Student: The target is a bacterial GIY-YIG nuclease family protein: MTPATPPEGLRRALAHAGLEAALPGPGDLDLLPGTAGAYALILNLEHGVRVDRPPSAAGTLPEGWYVYAGSARGPGGIRARLARHFRTEKRPHWHIDQLTCAPGVRLWGSPAPDIRECDLVAKMSRLESFRTALPGFGSSDCRTCKGHLLVWEAKAGPSAAVRGI

The starting binder is a nanobody, numbered sequentially along its chain: QVQLQESGGGLVQAGGSLRLSCAASAASFDINLMGWYRQAPGKERAAAAAATSLGLLLAADSVKGRFTISRDNAKNTVYLQMNSLKPEDTAVYYCAAQVLGSRYFEYWGQGTQVTVSS

This is the structural model for those sequences.
């Protein structure tokens, strides 16, 4: 099976939110910001993944393309957080680890240091190609977003079309 | 297939400046990142700076404030302005390109030597 790469339509949708699917390799970590800020994970699920934490946002995610928005506030900032998400062995800690540690899930990352996490979600949610995947997932500190895990759905029209147009 | 051609290396005194450039010769490919890596004698190759096609500029901590990357998408060319050069900046500098959202830089130039004398 040929490994999937982010589809062109997804890349265009991400670009309208100021994101690119740039995934660090072993020699690339120093390029990532060491400061606090927001980021996105781009995930390809080759198989369905069961999410059961938190129980209020449980469900089975079908195969497909997803985008998760998060924030890094601890030591090492965005660089350290994305580096941890890309490791193949780690003790689960974050709810998103249910996806990043699942078999058949591939990851890409994009730093987003100049935007708040909730504003990033809001930008993406305006596009017709994005929908909330699991209401409440990743958004416990957010008062306006339906969830911070989005599913990307290929559309016949422009991938960056805004809802209601 | 992407081919990368670097230019601008050479010998310079400490405190001086150099400007590297790298042109990609496969205009039909979607190039996501273009950037510069360097390999000092006896060291592993390490990232110095990169630019996305949307204008996000990334730089390693060791060169921030001294090196400035810029990108001209119309020419598929990336530039590295290196100021306040130090002897520890002596290295072979490689241009690299990442296509189609791939996880790794897939295309590499032949490298250009930068030597900073004390």

What is the site like?

Tutor: It centres on the target's loop from Gly18 to Asp28, which mixes hydrophobic residues with two acids, Glu20 and Asp28. Thr5, Pro6, helical Arg11 and Ala15, and Trp108 on a strand also contribute. All structures here are models, and the binding effects are computed from them rather than measured. The starting nanobody has no reliable pose. Each variant is compared with the reference, the best design so far.

Student: How would you classify the predicted effect of Leu33 to Arg in CDR1, with Tyr104 to Phe and Phe105 to Tyr in CDR3?

Tutor: Detrimental. Neither design docks convincingly, so the comparison is uncertain and no contacts explain it. The start remains the reference.

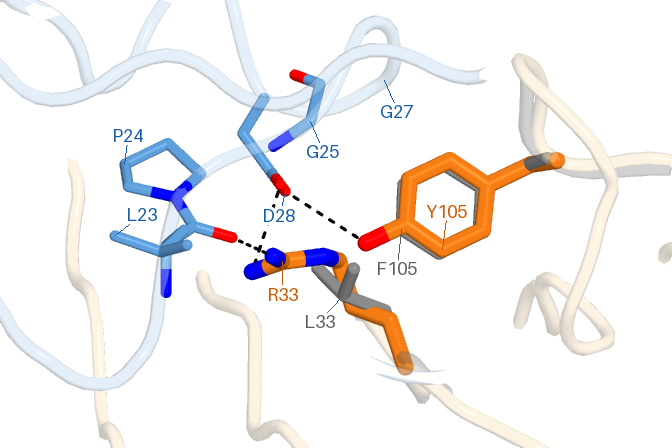
Leu33 to Arg and Phe105 to Tyr near target Leu23, Pro24 and Asp28, with old side chains gray, new ones orange and target residues blue. Dashes in these pictures mark polar contacts in a single prediction; the text follows the consensus of the predictions, so the two can differ.

Student: True or false: Asp30 to Ser in CDR1 with Arg103 to Gly in CDR3 weakens predicted binding.

Tutor: False, it strengthens it, and a credible pose appears. Ser30 has no steady contact, while the Gly103 backbone hydrogen bonds to target Trp108. Shedding a long side chain may let CDR3 approach, though the two mutations cannot be separated. Both enter the reference.

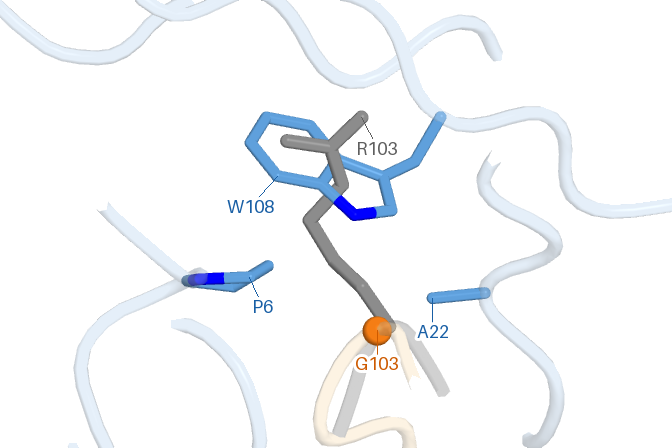
Arg103 to Gly, with target Pro6, Ala22 and Trp108.

Student: How does Gln98 to Lys in CDR3 fare against that reference?

Tutor: It is predicted to fare better. Gln98 hydrogen bonds to the backbone of target Ala22, whereas Lys98 forms a salt bridge with target Asp28, a likely source of the gain. The pose also shifts: binder Leu100 leaves target Arg12 and settles against Pro6 and Ala21. Lys98 is kept.

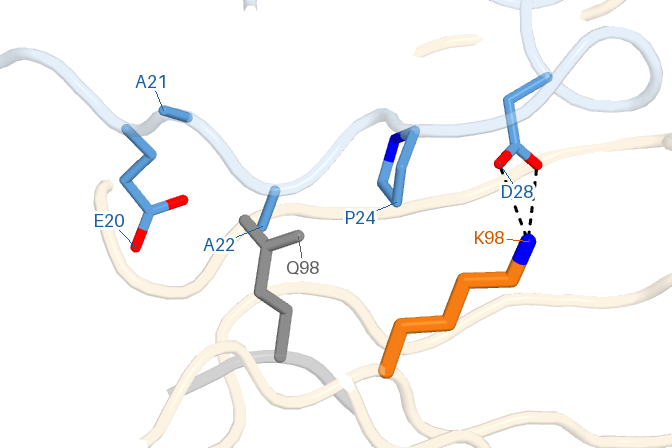
Gln98 to Lys, with target Ala22 and Asp28.

Student: Does Leu33 to Val weaken the interaction?

Tutor: Yes, greatly, in the prediction. Leu33 rests against target Leu23, and with valine the binder has no reliable pose. The shorter side chain may fail to support that contact in this setting. Leu33 stays.

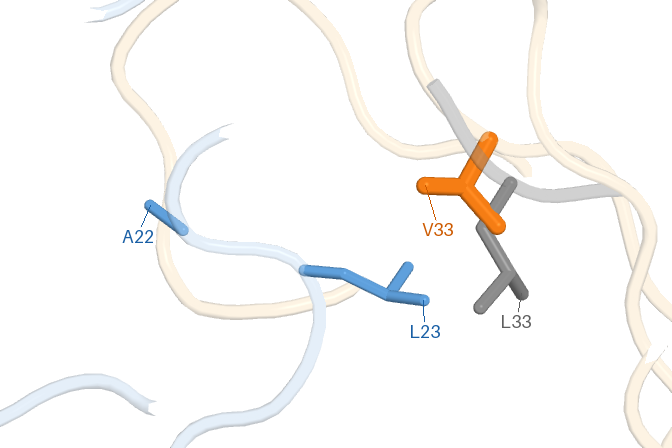
Leu33 to Val, with target Ala22 and Leu23.

Student: If we make Leu54 to Val in CDR2, do we lose affinity?

Tutor: No, we see a large predicted gain. Both side chains lie against target Ala15, Gly18 and Glu20, and binder Ser53 and Tyr104 actually each lose a contact, so the contacts do not explain it. Perhaps compact valine fits this surface more comfortably. Val54 joins the reference.

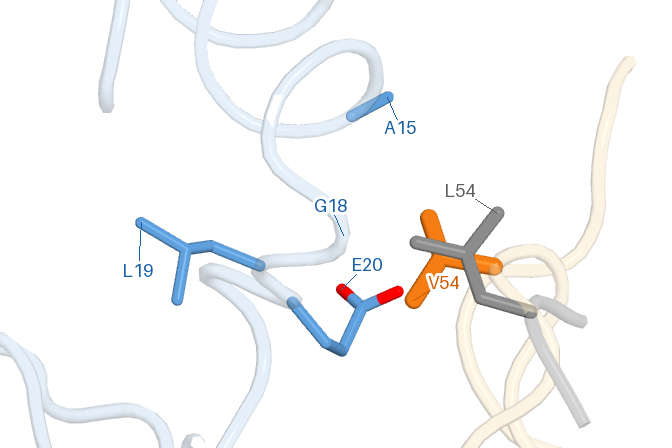
Leu54 to Val, with target Ala15, Gly18 and Glu20.

Student: Which way does affinity move with Ser53 to Asp in CDR2, plus Ser102 to Met and Gly103 to His in CDR3?

Tutor: Sharply downward, by prediction. Ser53 only grazes target Glu20, but Asp53 puts a negative charge beside that acid, and binder Asn32 loses its hold on Glu20 and Ala22. Met102 gives up the backbone hydrogen bond Ser102 makes to target Thr5, while His103 reaches target Thr2. Repulsion is a plausible culprit, though not isolated. None is kept.

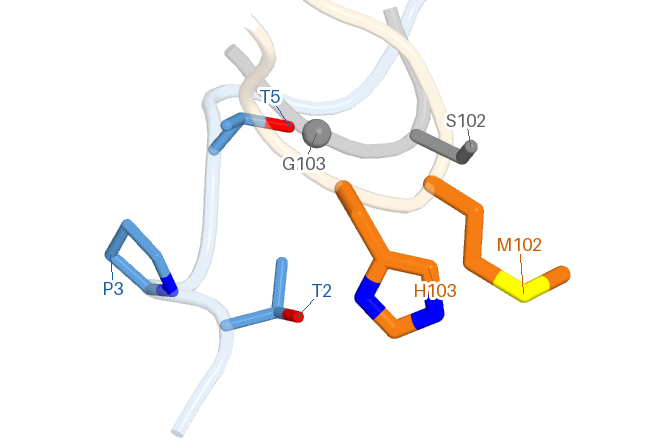
Gly103 to His and Ser102 to Met, with target Thr2, Pro3 and Thr5.

Student: Now that Val54 is present, is Leu33 to Val enhancing, neutral or detrimental?

Tutor: Strongly detrimental in the model. Again a design with Leu33 against target Leu23 gives way to one without a dependable pose. Val54 does not rescue the mutation, and the reference stands.

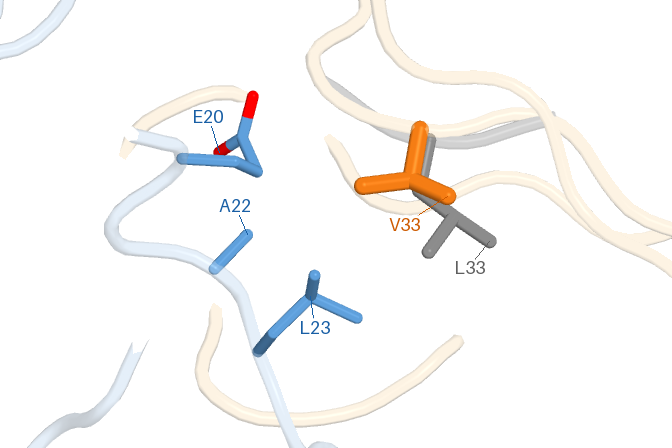
Leu33 to Val, with target Glu20, Ala22 and Leu23.

Student: True or false: combining Leu33 to Tyr, Leu56 to Ile in CDR2 and Lys98 to Gly makes a weaker binder.

Tutor: True, it is predicted to be much weaker. Tyr33 extends beyond target Leu23 to Ala22 and Pro24, and hydrogen bonds to the Ala22 backbone. But Ile56 only brushes target Pro111, where Leu56 sits firmly, and Gly98 cannot bridge to target Asp28. Binder Leu100 also loses contacts with target Thr5, Pro6 and Arg11. These losses seem to outweigh the gains, and all three are dropped.

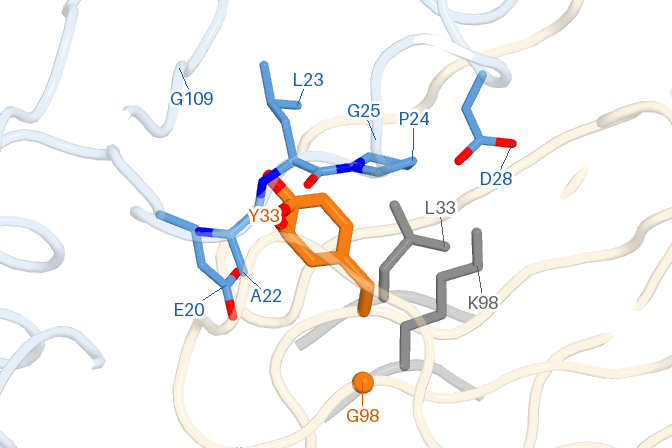
Leu33 to Tyr and Lys98 to Gly, with target Ala22, Leu23, Pro24 and Asp28.

Student: How does Gly103 to Leu compare with the reference?

Tutor: Its predicted binding is far worse. Gly103 now only grazes target Thr5, and leucine merely skims target Pro24, Gly25 and Asp28. Binder Ser53 gains hydrogen bonds to target Glu20, but binder Asn32, Tyr37 and Val54 lose contacts with target Ala22, Asp28 and Gly18, respectively. Glycine stays; its small size or flexibility probably helps the binder seat itself.

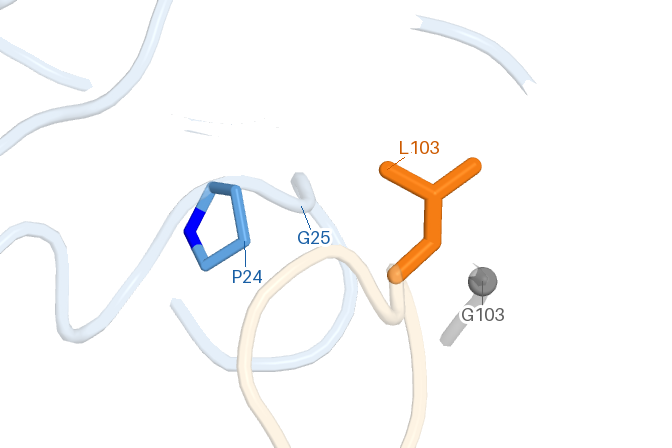
Gly103 to Leu, with target Pro24 and Gly25.

Student: Does Thr52 to Val in CDR2, with Leu100 to Thr and Glu106 to Arg in CDR3, weaken the interaction?

Tutor: Yes, severely in the model, leaving no trustworthy pose. In the reference, Thr52 lies against target Glu20 and Glu106 has no steady partner. Leu100 nestles among target Thr5, Pro6, Arg11, Ala21, Ala22 and Trp108, with a backbone hydrogen bond to Arg11. A smaller, more polar threonine probably fills that space poorly, but the other mutations may contribute. The reference holds.

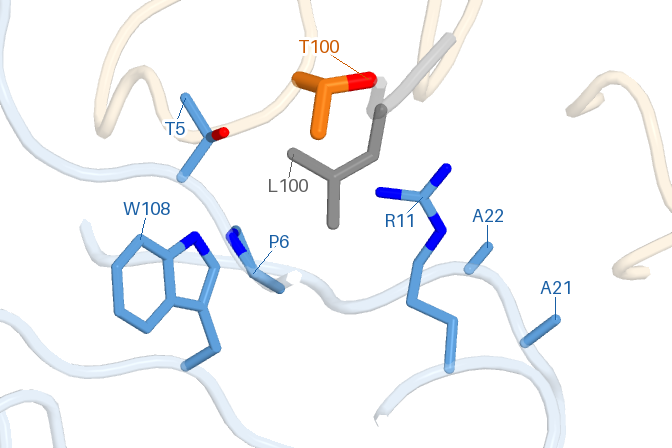
Leu100 to Thr, with target Thr5, Pro6, Arg11, Ala21, Ala22 and Trp108.

Student: Do we lose affinity with Leu56 to Val, Gly101 to Pro and Ser102 to Tyr?

Tutor: Yes, predicted affinity falls steeply, and the pose becomes unreliable. In the reference, Leu56 contacts target Pro111, the Gly101 backbone hydrogen bonds to target Thr5 and Arg11, and the Ser102 backbone to Thr5. Proline lacks an amide hydrogen and restricts the backbone, so it could disrupt this arrangement, although it is not tested alone. Nothing carries forward.

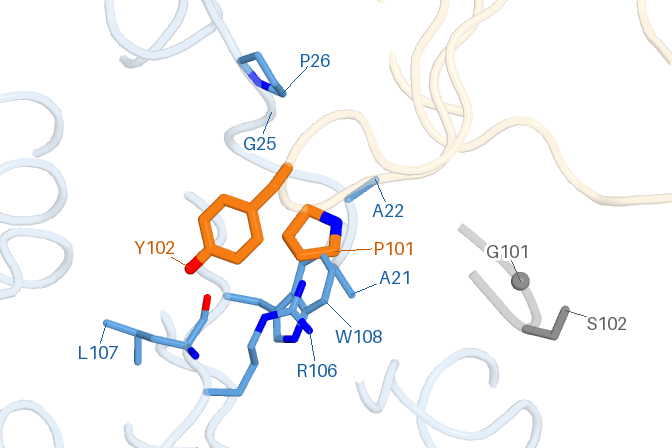
Gly101 to Pro and Ser102 to Tyr, with target Ala21, Ala22 and Trp108.

Student: Which direction does affinity take with Asn32 to Lys in CDR1?

Tutor: Far downward, in the prediction. Asn32 hydrogen bonds to target Glu20 and lies against it and Ala22. Lysine might seem a natural partner for the acid, yet it keeps only Ala22, and binder Leu100 and Gly101 lose backbone bonds to target Arg11 and Thr5. A short amide apparently fits better than a long cation. Asn32 stays.

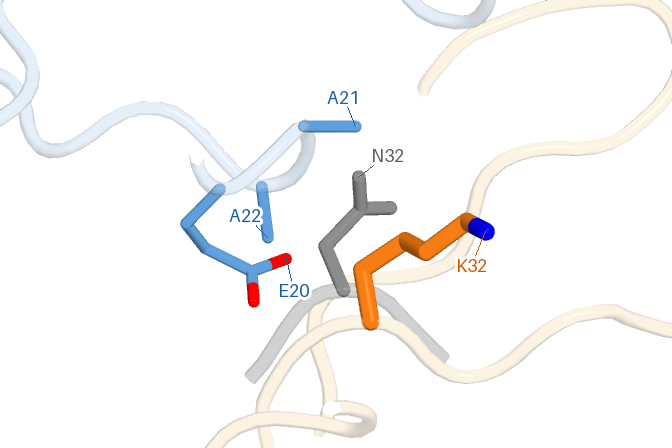
Asn32 to Lys, with target Glu20, Ala21 and Ala22.

Student: How would you classify Lys98 to Val, Leu100 to Trp and Gly101 to Leu together?

Tutor: As strongly detrimental to predicted affinity. Val98 forfeits the salt bridge to target Asp28. Trp100 retains target Pro6, Arg11, Ala22 and Trp108, but loses Thr5, Ala21 and the backbone bond to Arg11. Leu101 loses glycine's backbone bonds to both Thr5 and Arg11. Added hydrophobic bulk seems a poor trade for these polar contacts, and the reference is unchanged.

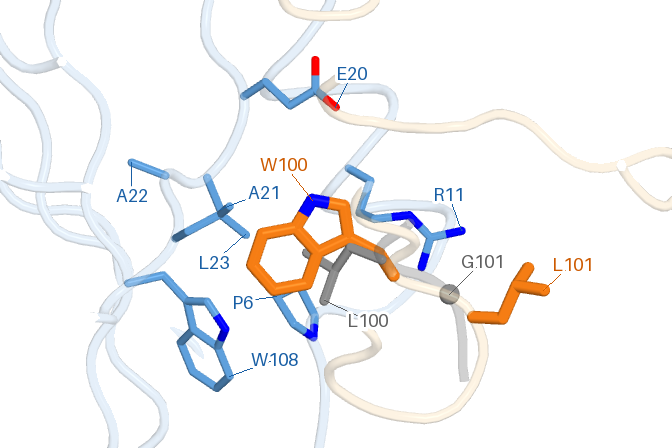
Leu100 to Trp and Gly101 to Leu, with target Pro6, Arg11, Ala22 and Trp108.

Student: True or false: Leu33 to Val, Ala59 to Ser in CDR2 and Gly101 to Arg together weaken binding.

Tutor: False, predicted binding strengthens. Position 33 trades target Leu23 for Ala22, and binder Leu58 gains contact with target Pro33. Ser59, like alanine, only brushes target Asp30 and Leu31. Arg101 preserves the backbone bonds to target Thr5 and Arg11, so glycine is not essential there. Since Val33 alone does badly, its effect evidently depends on the accompanying mutations, though the contacts do not show how. All three enter the reference.

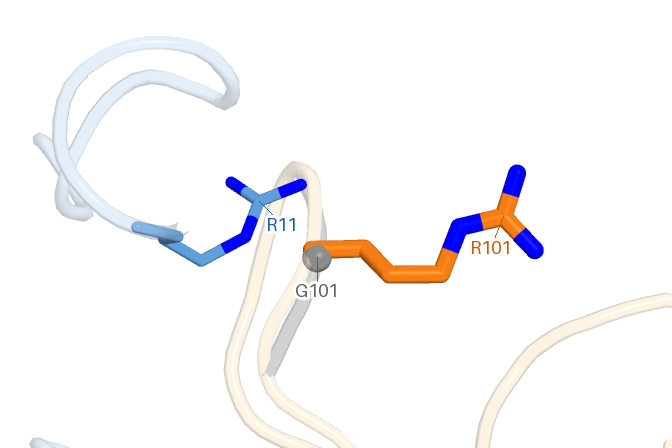
Gly101 to Arg, with target Arg11.

Student: How does Gly103 to Tyr fare against this reference?

Tutor: Far worse, by prediction. Where glycine hardly reaches target Thr5, tyrosine lies against target Gly25, Pro26 and Trp108 and hydrogen bonds to the Leu107 backbone. Yet binder Asn32, Val33 and Leu58 lose their packing against target Glu20, Ala22 and Pro33, respectively. As with leucine, bulk here appears to unsettle the interface elsewhere. Gly103 stays.

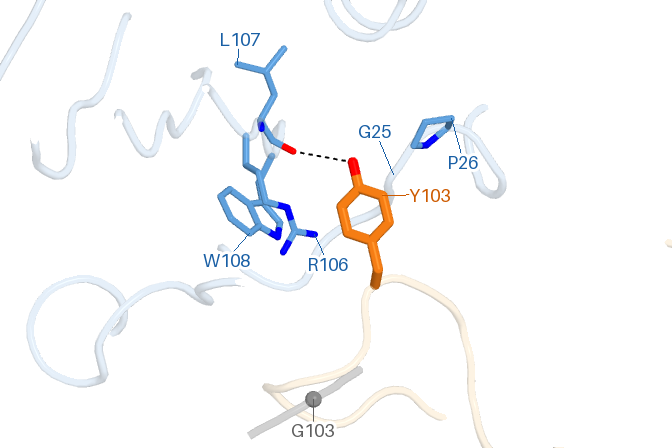
Gly103 to Tyr, with target Gly25, Pro26, Leu107 and Trp108.

Student: Which design is best overall?

Tutor: The one carrying Ser30, Val33, Val54, Ser59, Lys98, Arg101 and Gly103. It has a confident modelled interface and is predicted to bind far better than the start: QVQLQESGGGLVQAGGSLRLSCAASAASFSINVMGWYRQAPGKERAAAAAATSVGLLLSADSVKGRFTISRDNAKNTVYLQMNSLKPEDTAVYYCAAKVLRSGYFEYWGQGTQVTVSS

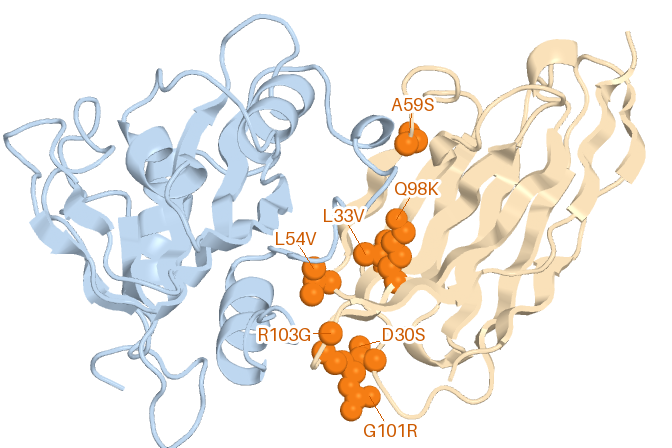
The final complex, with the target pale blue, the binder pale orange and side chains that differ from the start as orange spheres.

Student: What does this target want from a binder?

Tutor: The predictions favor complementing its acidic loop, with Lys98 at target Asp28 and the short, neutral Asn32 at target Glu20. They favor moderately sized hydrophobic side chains: Val54 against target Ala15 and Gly18, and Leu100 among target Thr5, Pro6, Arg11, Ala21 and Ala22. The backbone at binder positions 100 to 102 should stay able to hydrogen bond with target Thr5 and Arg11, and position 103 does best as glycine.

The final model also has binder Leu58 on target Leu23, Leu31 and Pro33, framework Tyr37 hydrogen bonded to target Asp28, and framework Asp61 paired with target Arg79, though no variant changes those positions.

The predictions disfavor bulk at 103, lysine at 32, and Val33 without its accompanying mutations. Less certainly, since they appear only in combinations, they disfavor an acid at 53, proline at 101, and replacing Lys98 or Leu100.